Scientist: The binder covers a surface made of a helix, the neighbouring strands and a loop near the N-terminus of glycerol dehydratase from Vagococcus carniphilus, or perhaps one domain of it.

The target sequence is: MRVMVDLFVKPVIMFSYTKEVNQEIIQPILNGLEEEGIPFLLEEKEIMNINAEAYVGAVASSLQVGICCDEEMIVIHHKNLKEDEPYMMLTRYQTRPKEQLKNFGANAARLVKGIPFKVIE

The starting nanobody, numbered sequentially along its chain, is: QVQLVETGGGLVQAGGSLRLSCATSGFIFRFYIFGWYRQAPGKERELVASIYTDGSTQYADSVKGRFTISRDNAKNTISLEMNSLKPDDTAVYYCNIITLGSSGPDNWGQGTQVTVSS

In silico complex, binder last:
Amino acid sequence: MRVMVDLFVKPVIMFSYTKEVNQEIIQPILNGLEEEGIPFLLEEKEIMNINAEAYVGAVASSLQVGICCDEEMIVIHHKNLKEDEPYMMLTRYQTRPKEQLKNFGANAARLVKGIPFKVIE
Amino acid sequence: QVQLVETGGGLVQAGGSLRLSCATSGFIFRFYIFGWYRQAPGKERELVASIYTDGSTQYADSVKGRFTISRDNAKNTISLEMNSLKPDDTAVYYCNIITLGSSGPDNWGQGTQVTVSS
Repeated sequence: MRVMVDLFVKPVIMFSYTKEVNQEIIQPILNGLEEEGIPFLLEEKEIMNINAEAYVGAVASSLQVGICCDEEMIVIHHKNLKEDEPYMMLTRYQTRPKEQLKNFGANAARLVKGIPFKVIE
Repeated sequence: QVQLVETGGGLVQAGGSLRLSCATSGFIFRFYIFGWYRQAPGKERELVASIYTDGSTQYADSVKGRFTISRDNAKNTISLEMNSLKPDDTAVYYCNIITLGSSGPDNWGQGTQVTVSS
């Protein structure tokens, strides 16, 4: 009998990134998620379409939220949206203030919780 | 480069104990979910324990109550405490980052052999 792998994955936000992304740069976003207390699964992937991959993550997530980034943009998606219409996006995110990135990450968790979003200044 | 190196395996009598260790490098450890897997001869590799970023854990029914997974974010290590070992626990044990779908390059280490004799 196969061990059922799905039983070992607690509800998580799916967070995928391309191998070109520097983990140090996305750290503030991950800190924001962490401080809101919603677990996430961080995974490097070959990604051809950021919106599509975030949507795939949202569908795969029992929390219905997926995040995907490359070097240029980061997307928060939700299972109930159209694949090409993400919930939120942030372009040129690597040059933004760390607090702005932290609030963006927190907002993915807040989307799960259904509570007011932090301002992205 | 990502590396995971398993140690601590050995030969033990049934009812004995072992503690496995997994040293990691090449990534920011605290952000990843880890698991211990095992592969017995002729069988597929199976996940036996997992530990999330918040420290919460999950176990396969076959090891629940006997195995304990833990992580040390300061040392970038994952451990598996194995008690009340049975011959059916005989396998090569591996640690790895947990992923759900298609993955990038395999990060599997050599594993560490655990052999439980009756």

Colleague: All structures and binding effects here are computed rather than measured, and may be mistaken. Each mutant is built on and compared with the best design so far, the template. Substitutions are always in the binder.

Scientist: Does Tyr32Ala/Leu100Phe improve binding, or is it a liability?

Colleague: It's a severe predicted liability. In CDR1, Tyr32 hydrogen-bonds to target Tyr17 and Gln23; in CDR3, Leu100 rests against target Met14 and Leu41. The mutant has no reliable placement. Alanine cannot make those bonds, but the bulkier phenylalanine may share the blame.

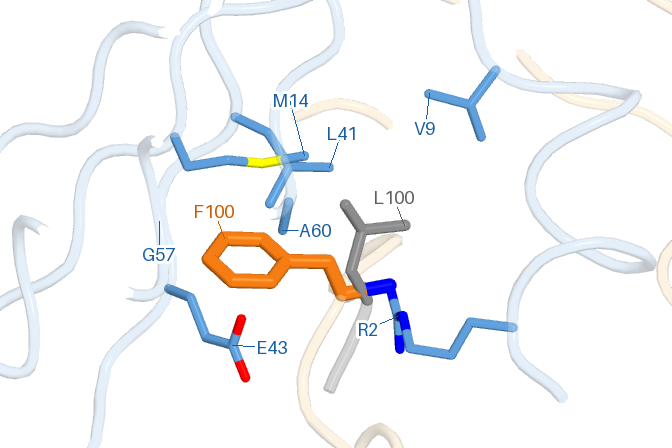
Leu100Phe near target Met14, Leu41 and Glu43, with the old side chain gray, the new one orange and target residues blue. Each close-up shows one of several predicted models, with close polar atoms joined by dashes; a bond that most other predictions lack is treated as absent in the text.

Scientist: True or false: with Leu100Gly/Gly101Thr/Ser102Gly, the binder no longer binds as well as the template.

Colleague: False; it's predicted to bind better and becomes the template. Gly100 gives up leucine's packing but makes a backbone hydrogen bond to target Glu43, while Thr101 and Gly102 only brush target Val5. A more flexible CDR3 may let the backbone approach, though no single substitution can be credited.

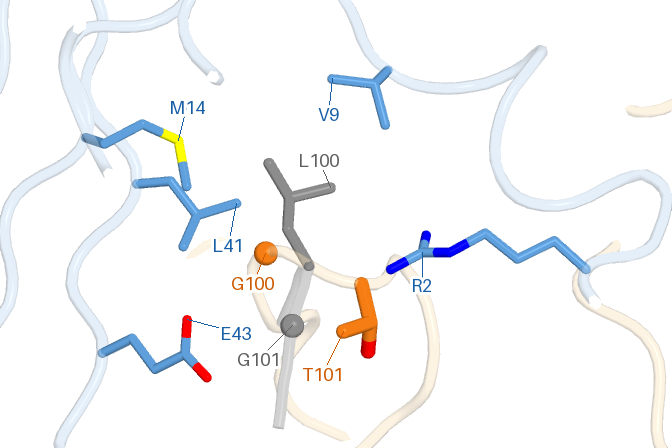
Leu100Gly/Gly101Thr near target Met14, Leu41 and Glu43.

Scientist: After Phe31Ile/Gln58Tyr, does binding go down?

Colleague: Yes, predicted binding falls sharply, and no convincing complex forms. Phe31 in CDR1 lies against target Gln27, Leu30 and Phe40, and Gln58 in CDR2 against target Phe8. Branched isoleucine may cover the helix less well than a flat ring, although Tyr58 could also hurt.

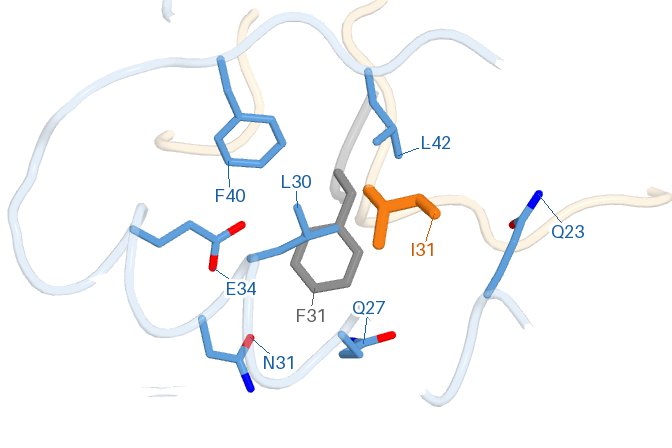
Phe31Ile beside target Gln27, Leu30 and Phe40.

Scientist: Is Thr53Val/Ser56Asp a help or a liability?

Colleague: Neither; it's predicted to be about neutral, so the template stays. In CDR2, Val53 packs against target Phe40, which threonine only grazed, and Asp56 turns serine's hydrogen bond with target Lys10 into a salt bridge. The cost of stripping water from charged groups may offset the gain.

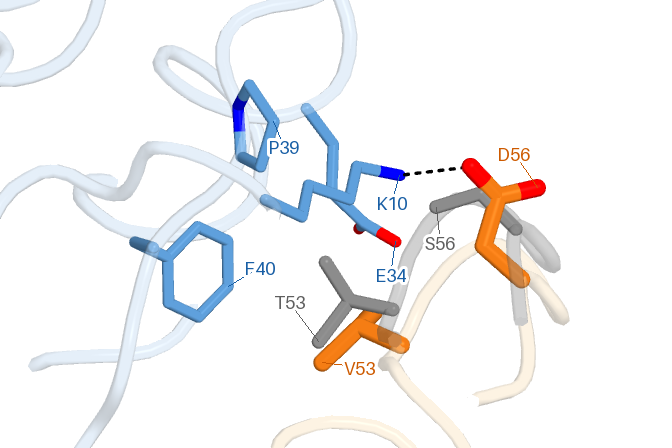
Ser56Asp/Thr53Val with target Lys10, Pro39 and Phe40.

Scientist: True or false: Phe31Tyr/Tyr52Leu binds less well than the template.

Colleague: True, according to the prediction. Tyr31 keeps the ring's packing and adds a hydrogen bond to target Asn31. But Leu52 in CDR2 loses tyrosine's bonds to the backbone of target Phe8 and Lys10, and binder Asp54 and Ser56 let go of Lys10 too. The damage probably lies in CDR2.

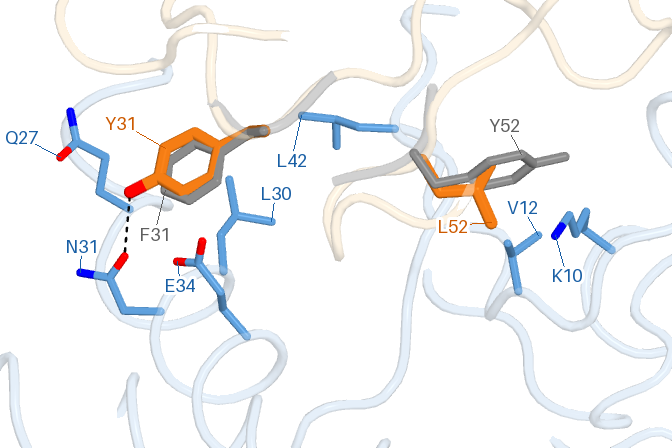
Phe31Tyr/Tyr52Leu with target Lys10, Val12, Gln27 and Asn31.

Scientist: Does binding drop after Phe31Ile/Thr101Lys?

Colleague: Yes, steeply in the prediction, with no dependable pose. Thr101 hardly touches target Val5, whereas Phe31 covers target Gln27, Leu30 and Phe40. Both mutants carrying Ile31 lose their footing, which points to the missing ring without clearing the lysine.

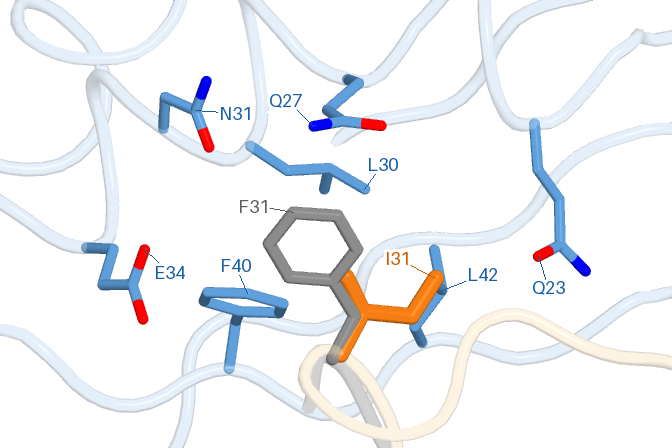
Phe31Ile, overlaid on the template's pose, near target Gln27, Leu30 and Phe40.

Scientist: Does Ile28Ser/Ile33Phe/Tyr59Ala improve binding, or hinder it?

Colleague: It's predicted to hinder it. In CDR1, Ser28 hydrogen-bonds to target Gln23 but loses isoleucine's packing, and Phe33 reaches beyond target Leu41 to Phe8 and Val12. Ala59, like the tyrosine, makes little contact. Meanwhile binder Tyr52 leaves Val12 and Ser56 leaves target Lys10, so the new ring may be crowding CDR2.

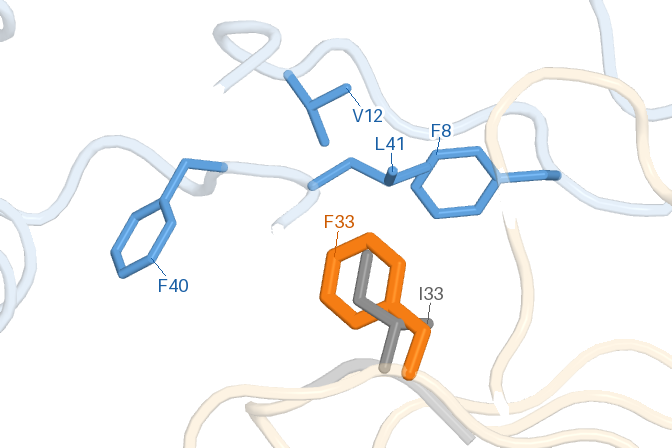
Ile33Phe among target Phe8, Val12 and Leu41.

Scientist: True or false: with Ile28Leu/Phe34Met, the binder falls behind the template.

Colleague: False; predicted binding improves, and this is the new template. Leu28 keeps its backbone hydrogen bond and packing with target Gln23 and also reaches Gln27, so its shape may suit the helix. Binder position 34 has no lasting target contact either way, but could act through the fold.

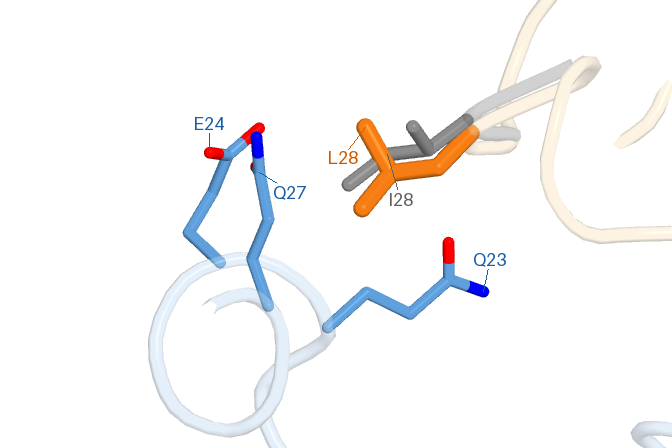
Ile28Leu beside target Gln23, Glu24 and Gln27.

Scientist: After Leu28Ile/Phe31Tyr/Tyr59Arg, is binding going down?

Colleague: Yes, it's predicted to go down. Ile28 still meets target Gln23 and Gln27 and adds Glu24. Tyr31 gains hydrogen bonds to target Gln27 and Asn31 but leaves Phe40, and Arg59 merely skims target Phe8. These contacts don't clearly explain the decline.

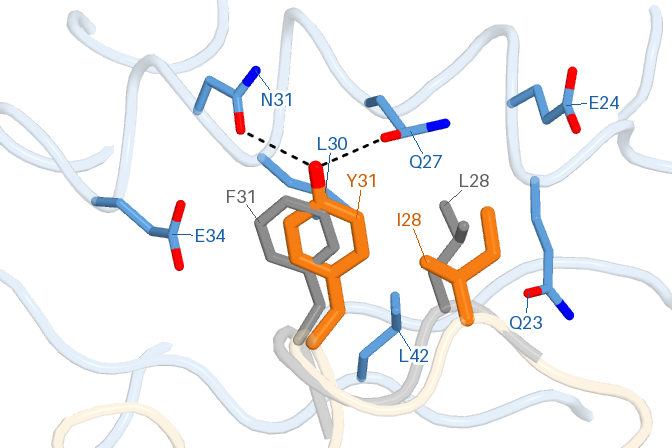
Phe31Tyr/Leu28Ile along target Gln23, Gln27, Leu30 and Asn31.

Scientist: Is Phe31Leu/Tyr52Glu/Gly100Leu an improvement or a liability?

Colleague: A major predicted liability, leaving the pose uncertain. It removes the ring on target Leu30 and Phe40 and the ring on target Lys10 and Val12. It also replaces the glycine whose backbone bonds to target Met4 and Glu43. The starting design docks with Leu100, so I suspect the lost rings more.

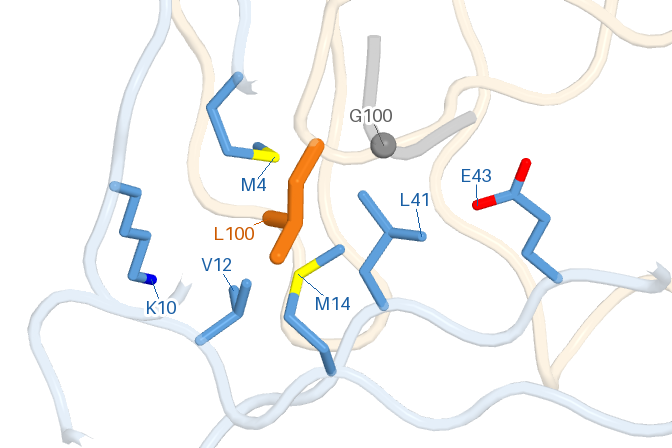
Gly100Leu, overlaid on the template's pose, near target Met4, Met14 and Glu43.

Scientist: True or false: Phe31Tyr/Ile98Val weakens binding.

Colleague: False; it's predicted to bind better, and both substitutions enter the template. Tyr31 keeps target Gln27, Leu30 and Phe40, hydrogen-bonds to Gln27 and extends to Asn31 and Glu34, though binder Arg30 loses its bond to Asn31. Val98 in CDR3, like isoleucine, only grazes target Leu41. A hydroxyl plausibly suits the polar helix face, but the earlier Tyr31 mutants fare worse, so the accompanying changes seem to matter.

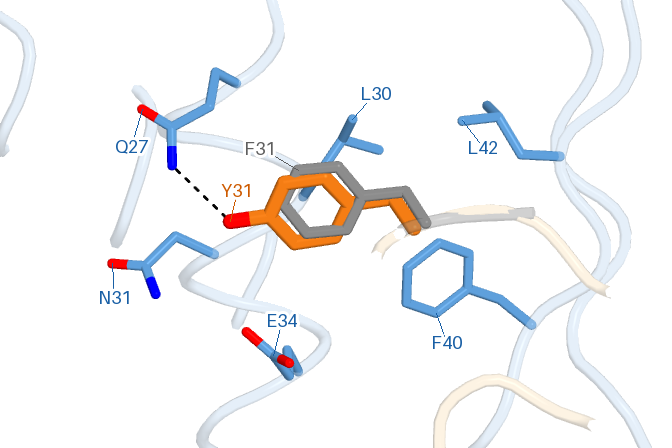
Phe31Tyr with target Gln27, Leu30, Asn31, Glu34 and Phe40.

Scientist: Does binding decline after Phe27Leu/Tyr52Asp/Val98Ala?

Colleague: Yes, heavily in the prediction, and no trustworthy pose emerges. Binder Phe27 and Val98 scarcely touch the target, though they may support their loops. Tyr52 bonds to the target's Lys10 backbone and covers Lys10 and Val12. Short, charged aspartate is probably a poor stand-in, even beside a lysine.

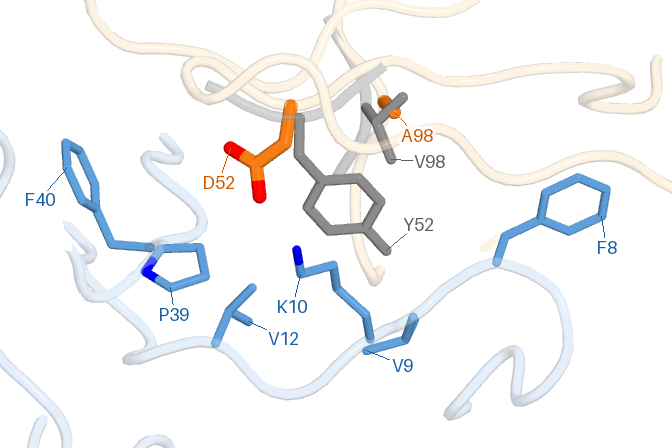
Tyr52Asp/Val98Ala, overlaid on the template's pose, near target Lys10, Val12 and Phe40.

Scientist: Does Tyr31Phe/Tyr32His help binding, or hurt it?

Colleague: It's predicted to hurt. Phe31 loses the hydrogen bond to target Gln27 and the reach to Asn31 and Glu34. His32 keeps target Leu42 but loses the bonds to Tyr17 and Gln23. Both new side chains are shorter, and seem to stop short of their polar partners.

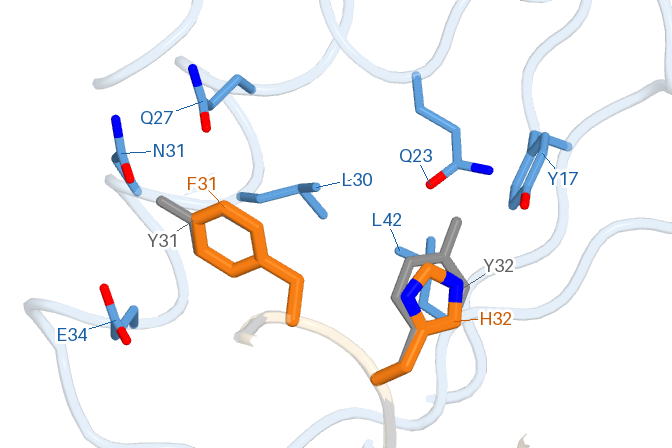
Tyr31Phe/Tyr32His with target Tyr17, Gln23, Gln27 and Leu42.

Scientist: True or false: Tyr32Phe/Ile33Ala/Ser56Trp no longer matches the template's binding.

Colleague: True; it's predicted to bind less well. Phe32 packs on target Tyr17, Gln23 and Leu42 but has no hydroxyl to bond with. Ala33 barely reaches target Leu41, and Trp56 leans on target Lys10 without serine's hydrogen bond. Packing apparently doesn't make up for these losses.

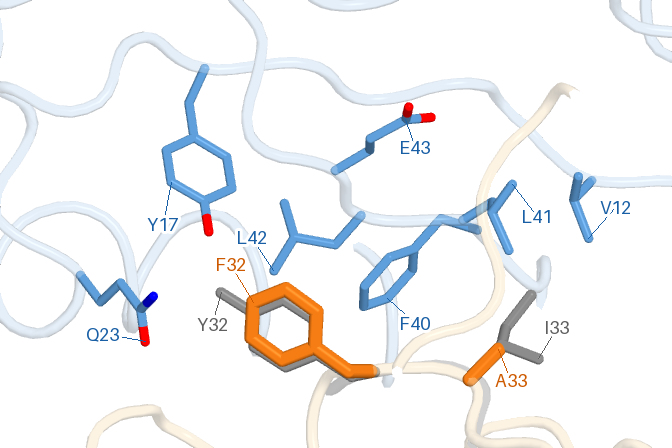
Tyr32Phe/Ile33Ala with target Tyr17, Gln23, Leu41 and Leu42.

Scientist: After Ile33Val/Ile97Asp, does binding go down?

Colleague: Yes, predicted binding drops a long way, without a credible complex. Valine shortens the side chain resting on target Leu41, while Asp97 puts a charge where CDR3 brushes target Leu42. Since a mutant with the still smaller Ala33 keeps a pose, the charge is the likelier cause.

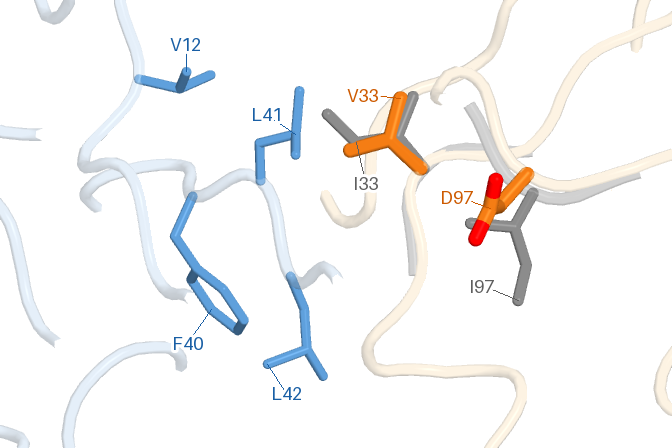
Ile33Val/Ile97Asp, overlaid on the template's pose, near target Leu41 and Leu42.

Scientist: Is Tyr32Asp/Tyr59Ile/Thr99Asn a gain or a liability?

Colleague: A large predicted liability, with no well-defined pose. Asp32 swaps a ring lying on target Tyr17 and Leu42 for a small charged group, an unlikely fit there. Thr99 packs on target Glu43 and Tyr59 just touches target Leu7, so replacing them may also contribute.

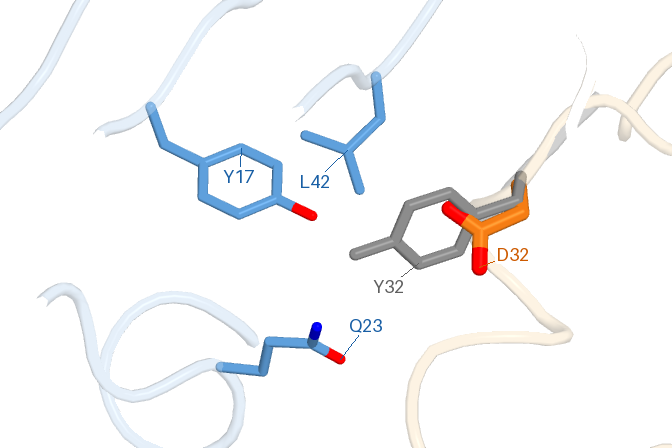
Tyr32Asp, overlaid on the template's pose, beside target Tyr17, Gln23 and Leu42.

Scientist: True or false: Tyr31Met/Gly100His binds less well than the template.

Colleague: True, as modelled. His100 keeps the backbone bond to target Glu43, adds another hydrogen bond there, and packs on Met14, Glu43 and Lys45. Met31, however, holds only target Leu30 and Asn31, losing Gln27, Glu34 and Phe40. The extra CDR3 contacts seemingly cannot replace the ring.

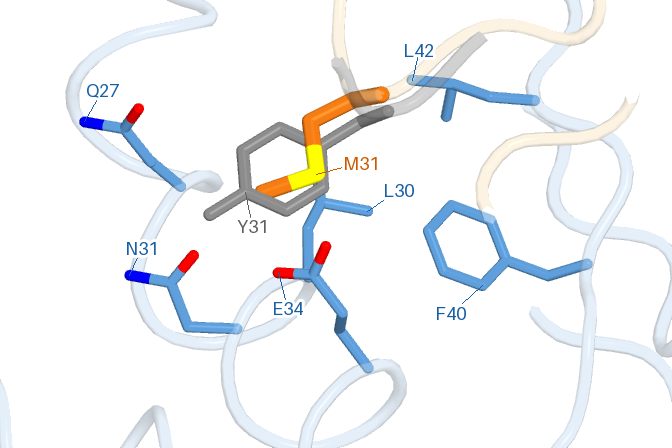
Tyr31Met beside target Gln27, Leu30, Asn31 and Phe40.

Scientist: Does binding fall after Tyr32His/Ile33Leu?

Colleague: Yes, it's predicted to fall a great deal. His32 retains target Tyr17 and Leu42 but not the bond to Gln23, and Leu33 only skims target Leu7 and Leu41. The binder shifts: Tyr31 gains target Leu42, while both it and Leu28 leave target Gln27. The original pair may hold CDR1 in register.

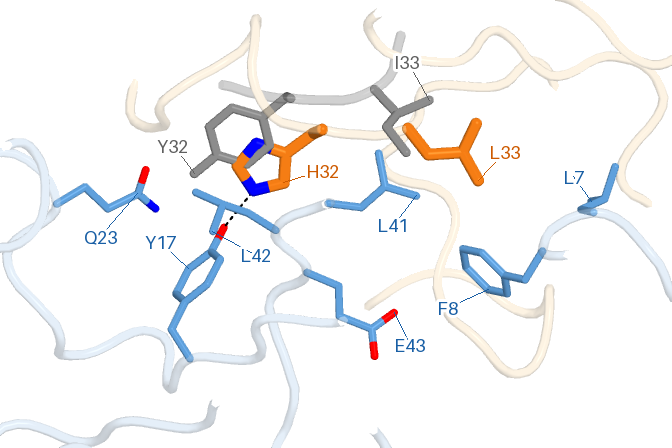
Tyr32His/Ile33Leu with target Tyr17, Gln23, Leu41 and Leu42.

Scientist: Which design comes out best?

Colleague: The one carrying Ile28Leu/Phe31Tyr/Phe34Met/Ile98Val/Leu100Gly/Gly101Thr/Ser102Gly. It has a confidently modelled interface and is predicted to bind far better than the starting nanobody.

Its sequence is: QVQLVETGGGLVQAGGSLRLSCATSGFLFRYYIMGWYRQAPGKERELVASIYTDGSTQYADSVKGRFTISRDNAKNTISLEMNSLKPDDTAVYYCNIVTGTGSGPDNWGQGTQVTVSS

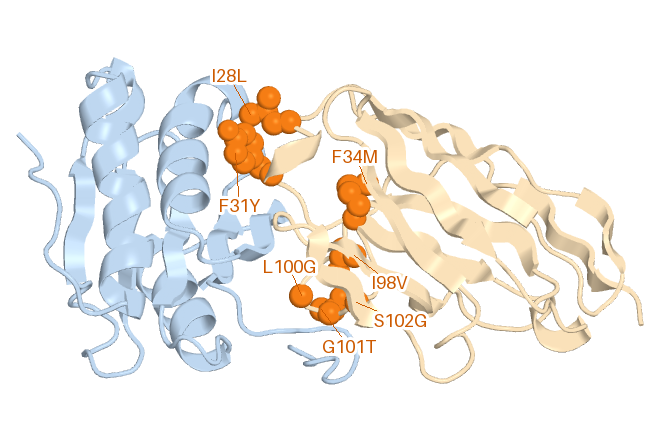
The whole final complex, with the target pale blue, the binder pale orange and side chains that differ from the start as orange spheres.

Scientist: So what does this target want from a binder?

Colleague: The predictions favor aromatic rings with hydroxyls at three binder positions: Tyr31 across target Gln27, Leu30 and Phe40, Tyr32 bonding to target Tyr17 and Gln23, and Tyr52 over target Lys10 and Val12. Around them, they favor medium-sized hydrophobic side chains, with Leu28 on the helix and Ile33 on target Leu41.

Polar contacts complete the modelled interface. Binder Asp54 and Ser56 hold target Lys10, Arg30 pairs with target Glu34, and Thr99 and the Gly100 backbone meet target Glu43.

Although the substitutions all come in combinations, the predictions argue against losing the ring at binder position 31, replacing Tyr32 or Tyr52, reshaping Ile33, or putting a charge at 97. Extra contacts elsewhere are not expected to compensate for disturbing those anchors.